The target is a WXG100 family type VII secretion target from Tersicoccus, possibly a single domain of the protein.

Target sequence: MAGESVGGERTAAAVLVDDLAARVRAEAAALTEHRADLGRCACAAWQSRAAQGYRDSLLSLMSGLTGVDADVQSLHQHLGRLAEDLRHGGAGDLLDAEGRVADAVLRGWATPGTTP

Starting design: MIEEDKKFVKSVKKKARKKLTNLIESLKKEEGKDSEEISKFLDNQLEELLEIVDRIFDRAMKELEKLEKELEKQ

This is the structural model for those sequences.
């Protein structure tokens, strides 16, 4: 019973991290929208010779944003892994190898039982 | 402990900001020779994009710090 209570709190923490990941995903849409706006500007600039250099800058900026999108996606993925670690006892951080797992169980995450 | 997760957030934020800054500076070197107007446009884009990146990663950091404090109370 006691173990379930502590496990419940880690599960609740995992839910909070999942919520944070969802918020990160939702805010990442702002980058997507910005990129789409750049695309619309590039299309609008197609008709002018003087705007050709401007259009090239827009396209290069849109292309370069893919790396930033990847960084945000990396954050999202990391938060997903954190939620799983919280949900399943944080084996990679608080628990060592096979045997120590459970153990670490309650006391591991509430009171660091082991350190890397 | 959420320490390593906070380090990850800080590291990736720094990487993303550097990518944006380097990208804009590179474009300004090539496009700015042709037009001060384009250079100003690129500066505005950098400011807007950095704000978005900072908002995303700063929120993540703030929430992780709150979570860390809650777990320590446990």
């Amino acid at each position: 019973m006691a173990g379930e209570s502590v496990g419940g709190e880690r599960t609740a923490a995992a839910v909070l991290v999942d919520d944070l990941a969802a918020r990160v995903r939702a805010e990442a849409a702002a980058l997507t929208e910005h990129r789409a706006d750049l695309g619309r500007c590039a299309c609008a600039a197609w008709q002018s010779r003087a705007a050709q250099g401007y259009r090239d800058s827009l396209l290069s900026l849109m292309s370069g944003l893919t790396g930033v999108d990847a960084d945000v996606q990396s954050l999202h993925q990391h938060l997903g892994r954190l939620a799983e670690d919280l949900r399943h006892g944080g084996a990679g951080d608080l628990l060592d190898a096979e045997g120590r797992v459970a153990d670490a169980v309650l006391r591991g995450w509430a009171t660091p039982g082991t350190t890397p | 402990m959420i320490e390593e997760d906070k380090k990850f957030v800080k590291s990736v934020k720094k990487k993303a900001r550097k990518k944006l800054t380097n990208l804009i500076e590179s474009l300004k070197k090539e496009e700015g020779k042709d037009s001060e107007e384009i250079s100003k446009f690129l500066d505005n884009q950098l400011e807007e994009l950095l704000e978005i990146v900072d908002r995303i990663f700063d929120r993540a950091m703030k929430e992780l710090e709150k979570l860390e404090k809650e777990l320590e109370k446990q």

Nothing here is measured by experiment: the structures and the effects on binding are all computational predictions.

The starting design is a 74-residue minibinder that lays two helices against a largely helical site. Along its first helix, Asp5 and Phe8 meet the target's His78, Lys19 forms a salt bridge with the target's Asp71, and Leu23 and Leu27 rest on the target's Leu61. Its second helix runs back the other way, from Ile38 on the target's Tyr54, past the target's His34 and Glu27, to Leu67 on the target's Ala13.

Each step makes one or two swaps in the binder and is compared with the reference, the best design so far.

## Step 1: position 19

Arginine in place of Lys19 is predicted to be harmless, with little change either way. Lysine hydrogen-bonds to the backbone of the target's Gly67 and pairs with Asp71. Arginine keeps the salt bridge and trades the hydrogen bond for contact with Gly67 and Val68. Either positive side chain seems to serve, and the starting design stays the reference.

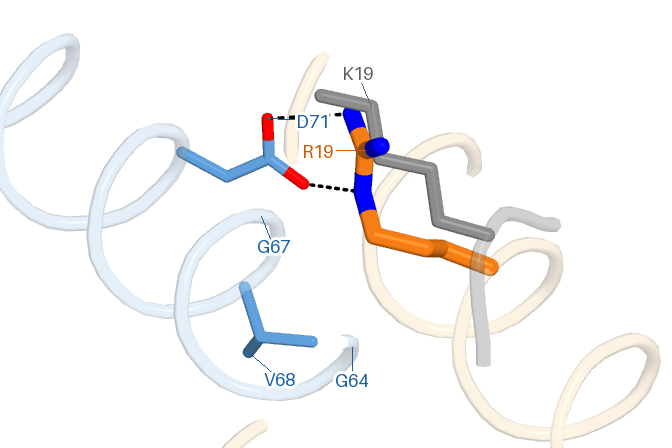
Arginine (orange) in place of Lys19 (gray), with the target's Gly64, Gly67, Val68 and Asp71 in blue. Only one of the repeated predictions is pictured each time, with dashes for its possible hydrogen bonds; the text goes by what most predictions agree on, which may be fewer bonds.

## Step 2: position 23

Phenylalanine in place of Leu23 is predicted to be very harmful. Leucine sits against the target's Leu61 and Gly64, whereas the variant has no reliable placement on the target. Glycine lets a neighboring helix come close, so the rigid ring may simply lack room. The swap is dropped.

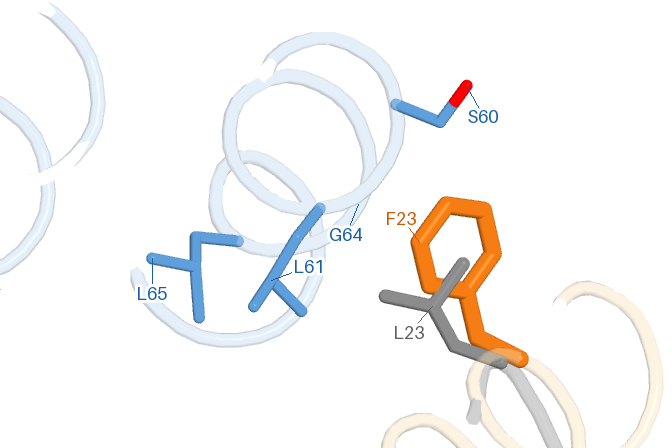
Phenylalanine in place of Leu23, by the target's Leu61 and Gly64.

## Step 3: positions 8 and 19

Aspartate in place of Phe8, with methionine in place of Lys19, is predicted to do severe harm. No dependable binding arrangement emerges. The pair removes both the ring lying on the target's Ser74 and His78 and the charge that meets Asp71. Either loss could matter, and neither swap is kept.

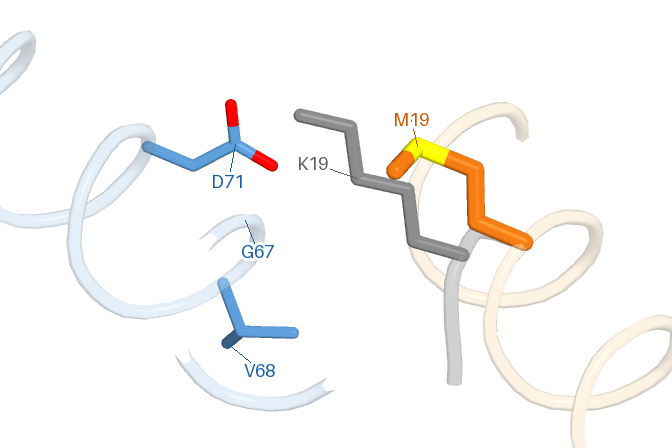
Methionine in place of Lys19 near the target's Gly67 and Asp71, with the variant laid onto the earlier pose.

## Step 4: positions 8 and 60

Histidine in place of Phe8 and leucine in place of Ala60 are together predicted to be very harmful. The binder's position again becomes uncertain. Histidine offers the target's His78 a smaller, more polar ring, while leucine adds bulk where alanine already touches the target's Leu75. The two effects cannot be separated, and the reference stands.

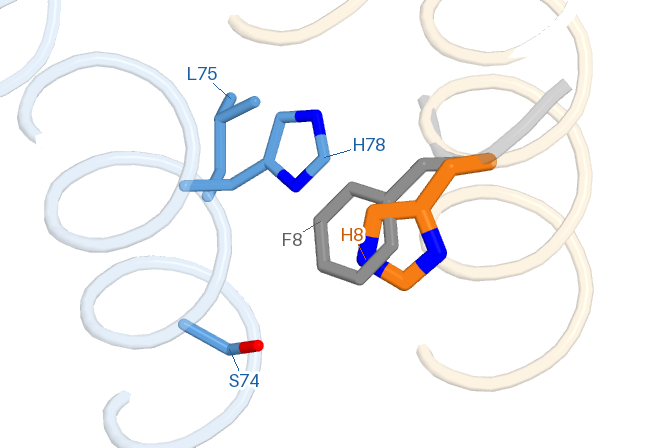
Histidine in place of Phe8 near the target's Ser74 and His78, with the variant laid onto the earlier pose.

## Step 5: positions 19 and 27

With glutamate in place of Lys19 and methionine in place of Leu27, the predicted effect is harmful. Methionine retains leucine's contacts with the target's Ser60 and Leu61 and adds Ser57. Glutamate loses the bonds to the target's Gly67 and Asp71 and sets one negative charge beside another. Repulsion is the likelier cause, though it is not isolated. Both are discarded.

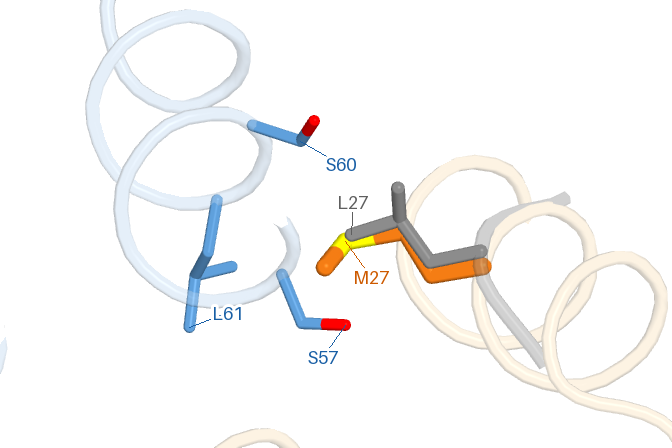
Methionine in place of Leu27, by the target's Ser57, Ser60 and Leu61.

## Step 6: position 67

Isoleucine in place of Leu67 is predicted to be helpful. Leucine meets only the target's Ala13, while isoleucine also reaches Leu16 and Val17. Its branch, closer to the backbone, appears to fit this nonpolar patch better. Elsewhere, the binder's Ala60 shifts from the target's Leu75 to Leu20, and the binder's Ile24 and Leu71 join the interface. This design becomes the reference.

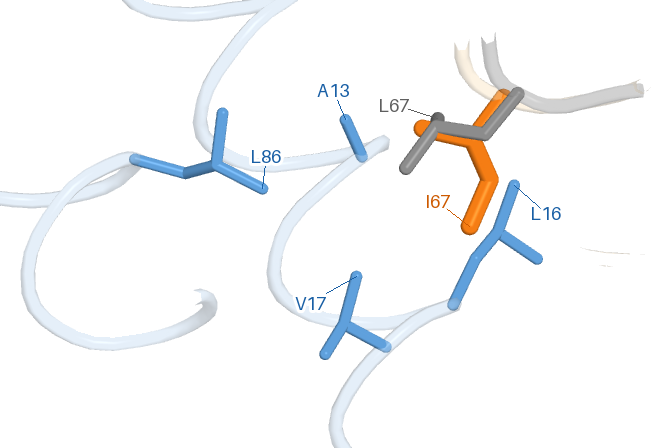
Isoleucine in place of Leu67, by the target's Ala13, Leu16 and Val17.

## Step 7: positions 8 and 67

Tryptophan in place of Phe8, along with leucine in place of Ile67, is predicted to be harmful. The larger ring holds on to the target's Ser74 and His78 and adds Leu75, but leucine gives up the target's Leu16 and Val17. Undoing the previous gain could explain the decline, so tryptophan's own effect is unclear. Phe8 and Ile67 stay.

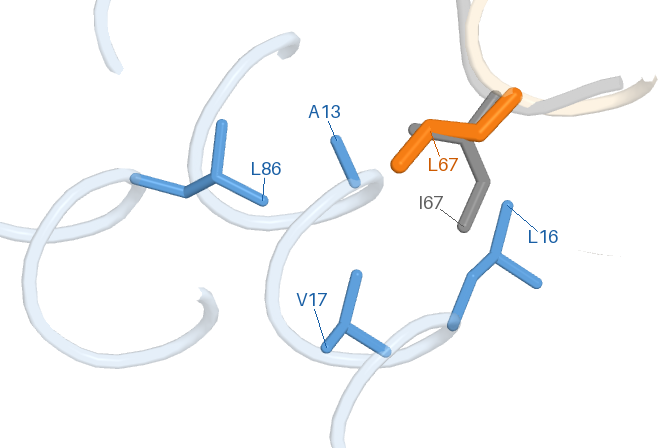
Leucine in place of Ile67, by the target's Ala13, Leu16 and Val17.

## Step 8: positions 8 and 49

Pairing threonine in place of Phe8 with glutamine in place of Leu49 is predicted to cause great harm. The variant finds no trustworthy pose. Threonine cannot cover the target's His78 as a ring does, and glutamine brings a polar amide to where leucine meets the target's His34 and Leu65. Either could weaken the packing, and the pair is set aside.

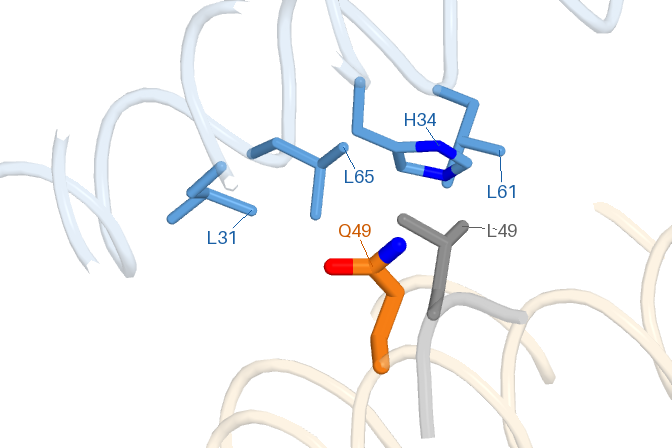
Glutamine in place of Leu49, by the target's His34 and Leu65.

## Step 9: positions 19 and 49

Arginine in place of Lys19 and valine in place of Leu49 are jointly predicted to be helpful. Arginine again lies on the target's Gly67 and Val68 and pairs with Asp71, now joined in that pairing by the binder's Lys15. Valine keeps leucine's partners, the target's His34 and Leu65, although the binder's Leu20 and Ile24 loosen their hold. Arginine alone changed little earlier, which hints at valine or the combination, but valine is not tested alone. Both enter the reference.

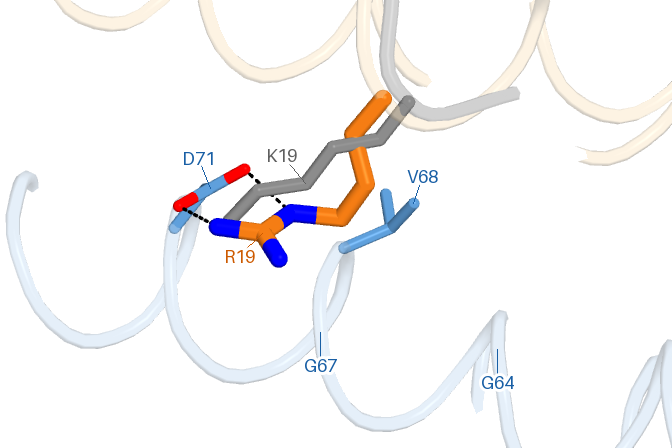
Arginine in place of Lys19, by the target's Gly67, Val68 and Asp71.

## Step 10: positions 31 and 61

Tyrosine in place of Glu31, with valine in place of Met61, is predicted to be harmful. In the binder's loop, glutamate's hydrogen bond to the target's Ser57 gives way to a ring resting on Asp56 and Ser57. Binder position 61 has no lasting target contact either way, so valine might act through the binder's own fold. Neither is carried forward.

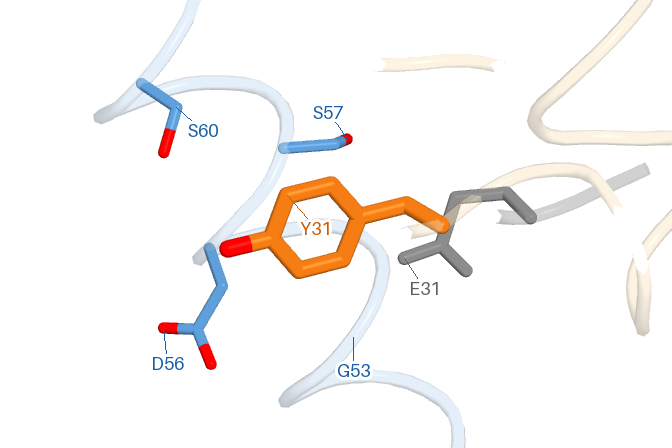
Tyrosine in place of Glu31, by the target's Asp56 and Ser57.

## Step 11: positions 31 and 59

The prediction for tyrosine in place of Glu31 plus histidine in place of Arg59 is harmful. Tyrosine lies on the target's Asp56 and Ser57 and hydrogen-bonds to Ser60. Histidine touches the target's Arg23 without arginine's like charge. Both look reasonable locally, but the binder's Lys15 loses its salt bridge and Val49 leaves the target's His34, which may outweigh them. The reference is unchanged.

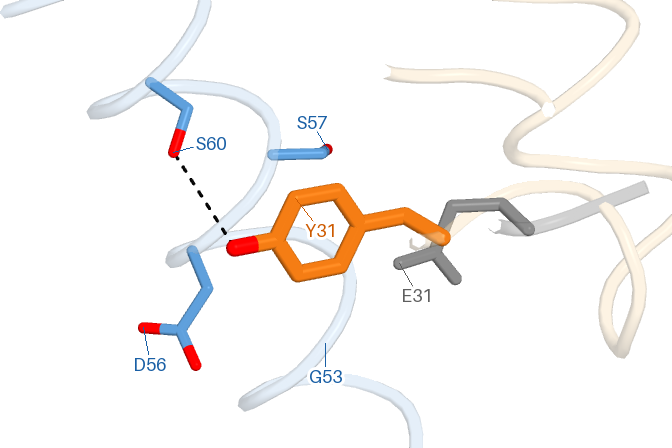
Tyrosine in place of Glu31, by the target's Asp56, Ser57 and Ser60.

## Step 12: positions 8 and 15

Asparagine in place of Phe8 and tyrosine in place of Lys15 are predicted to be severely harmful together. No convincing complex results. The binder loses its ring on the target's His78 and a positive partner for Asp71. Every smaller, more polar replacement for Phe8 has fared this way, though always alongside another swap. Both are dropped.

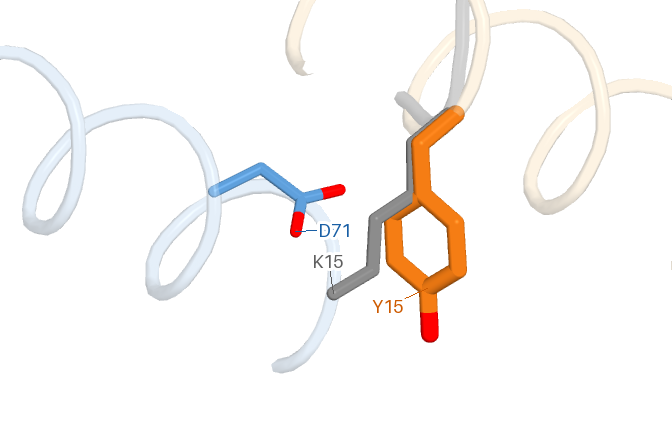
Tyrosine in place of Lys15 near the target's Asp71, with the variant laid onto the earlier pose.

## Step 13: positions 55 and 59

Lysine in place of Arg55, combined with histidine in place of Arg59, is predicted to be harmless, leaving things about even. Histidine relieves the like-charge encounter with the target's Arg23, but lysine creates another and loses the salt bridge to the target's Glu27. The effects may cancel, and the reference keeps both arginines.

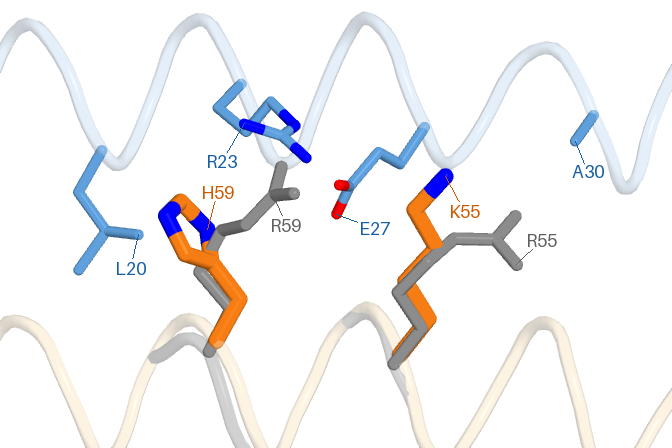
Lysine in place of Arg55 and histidine in place of Arg59, by the target's Arg23 and Glu27.

## Step 14: positions 20 and 70

Isoleucine in place of Leu20, together with phenylalanine in place of Glu70, is predicted to be helpful. Like leucine, isoleucine only grazes the target, near Leu65 and Val68. Glutamate had no consistent contact, whereas phenylalanine covers the target's Glu9, Ala12 and Ala13, where small alanines leave room for a ring. This added surface plausibly explains the gain, though the swaps are not separated. The binder's Val49 slips off the target's His34, and the pair becomes part of the reference.

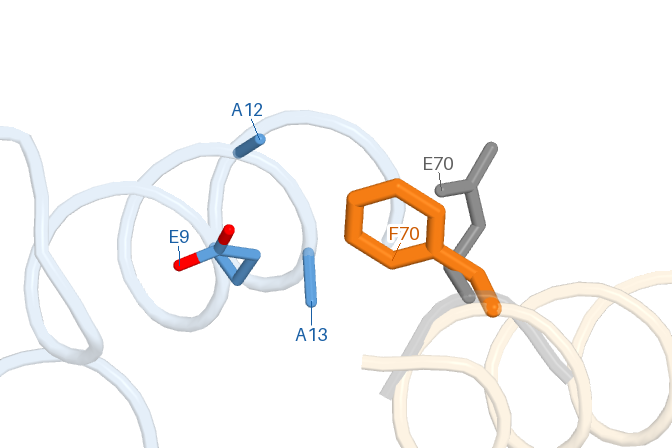
Phenylalanine in place of Glu70, by the target's Glu9, Ala12 and Ala13.

## Step 15: positions 31 and 50

Tyrosine in place of Glu31 with phenylalanine in place of Leu50 is predicted to be very harmful. Glutamate has no steady partner in this reference, and tyrosine gains the target's Gly53, Asp56 and Ser57. Binder position 50 stays out of regular contact, and the binder's Lys15 loses its packing on the target's Asp71. These contacts do not explain so large a decline. Neither swap is retained.

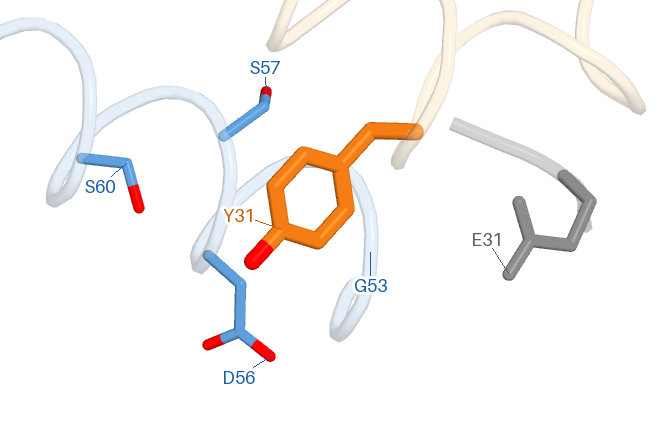
Tyrosine in place of Glu31 by the target's Gly53, Asp56 and Ser57, with the old binder laid onto the new pose.

## Step 16: positions 59 and 74

For histidine in place of Arg59 and serine in place of Gln74, the predicted result is harmless, with no clear gain. Histidine hydrogen-bonds to the target's Arg23, and serine to the target's Glu9, which glutamine only touched. However, binder positions 55 and 59 both lose their salt bridges to the target's Glu27. The exchange seems roughly even, so the reference holds.

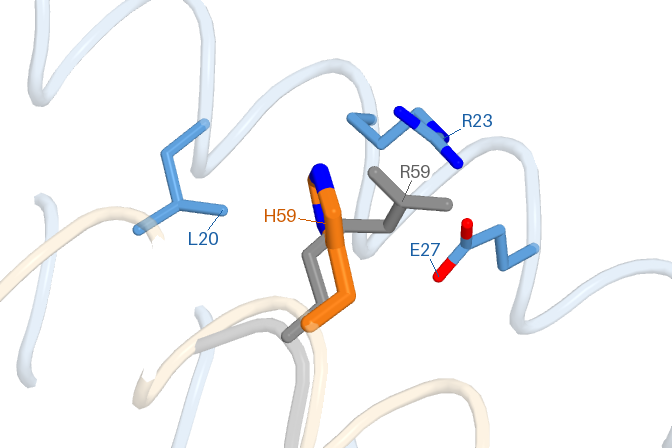
Histidine in place of Arg59, by the target's Arg23 and Glu27.

## Step 17: positions 23 and 63

Valine in place of Leu23 and arginine in place of Glu63 make a pair predicted to be harmful. The shorter valine keeps the target's Leu61 but no longer reaches Gly64. Arginine stays on the target's Leu20 and pairs with Asp19, yet brings positive charge near Arg23. Lost packing or repulsion could be responsible, and both swaps are left out.

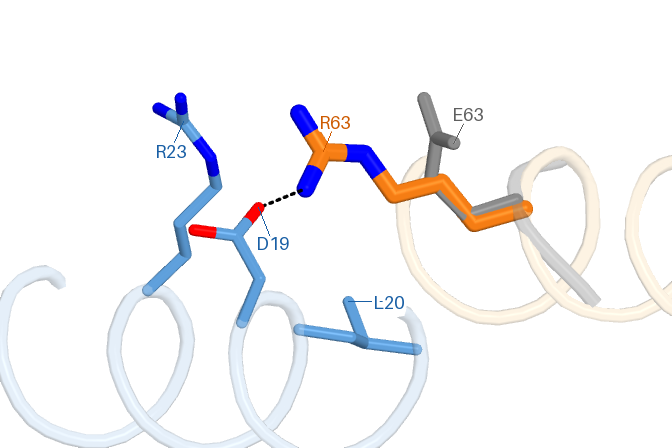
Arginine in place of Glu63, by the target's Asp19, Leu20 and Arg23.

## The final design

The best design is the reference from step 14, carrying Arg19, Ile20, Val49, Ile67 and Phe70. It is predicted to be a large improvement on the start, and its interface is modelled with confidence.

Final sequence: MIEEDKKFVKSVKKKARKRITNLIESLKKEEGKDSEEISKFLDNQLEEVLEIVDRIFDRAMKELEKIEKFLEKQ

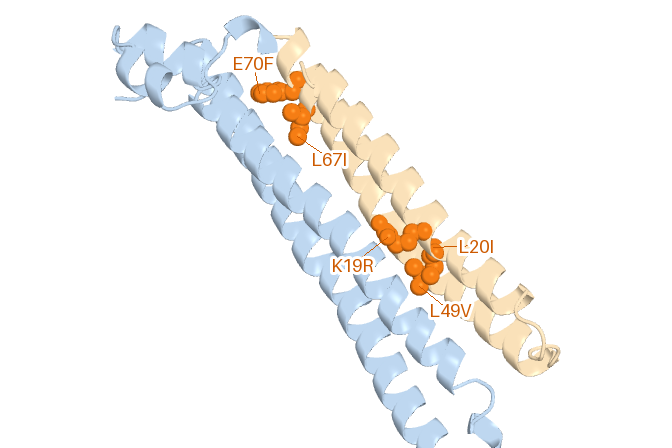
The whole final complex, with the target pale blue, the binder pale orange and side chains that differ from the start as orange spheres.

## What this target wants

On the binder's first helix, the predictions favor a large aromatic side chain at position 8 against the target's His78, positive charges at 15 and 19 around the target's Asp71, and leucine at 23 over the target's Leu61 and Gly64.

On the second helix, they favor a compact nonpolar residue at 49 against the target's Leu65, isoleucine at 67 on the target's Leu16 and Val17, and phenylalanine at 70 over the target's Ala12 and Ala13. The binder's Phe41, Ile52, Ile56 and Phe57 supply further nonpolar packing but are never varied. Arginines at 55 and 59 pair with the target's Glu27, though some substitution there is tolerated.

The predictions argue against phenylalanine at binder position 23. They also disfavor variants with small polar residues at 8, glutamate at 19, glutamine at 49, arginine at 63 or tyrosine at 31, the last despite its added contacts. Only the results for isoleucine at 67 and phenylalanine at 23 show a gain or loss from a single swap, so the other preferences are less certain.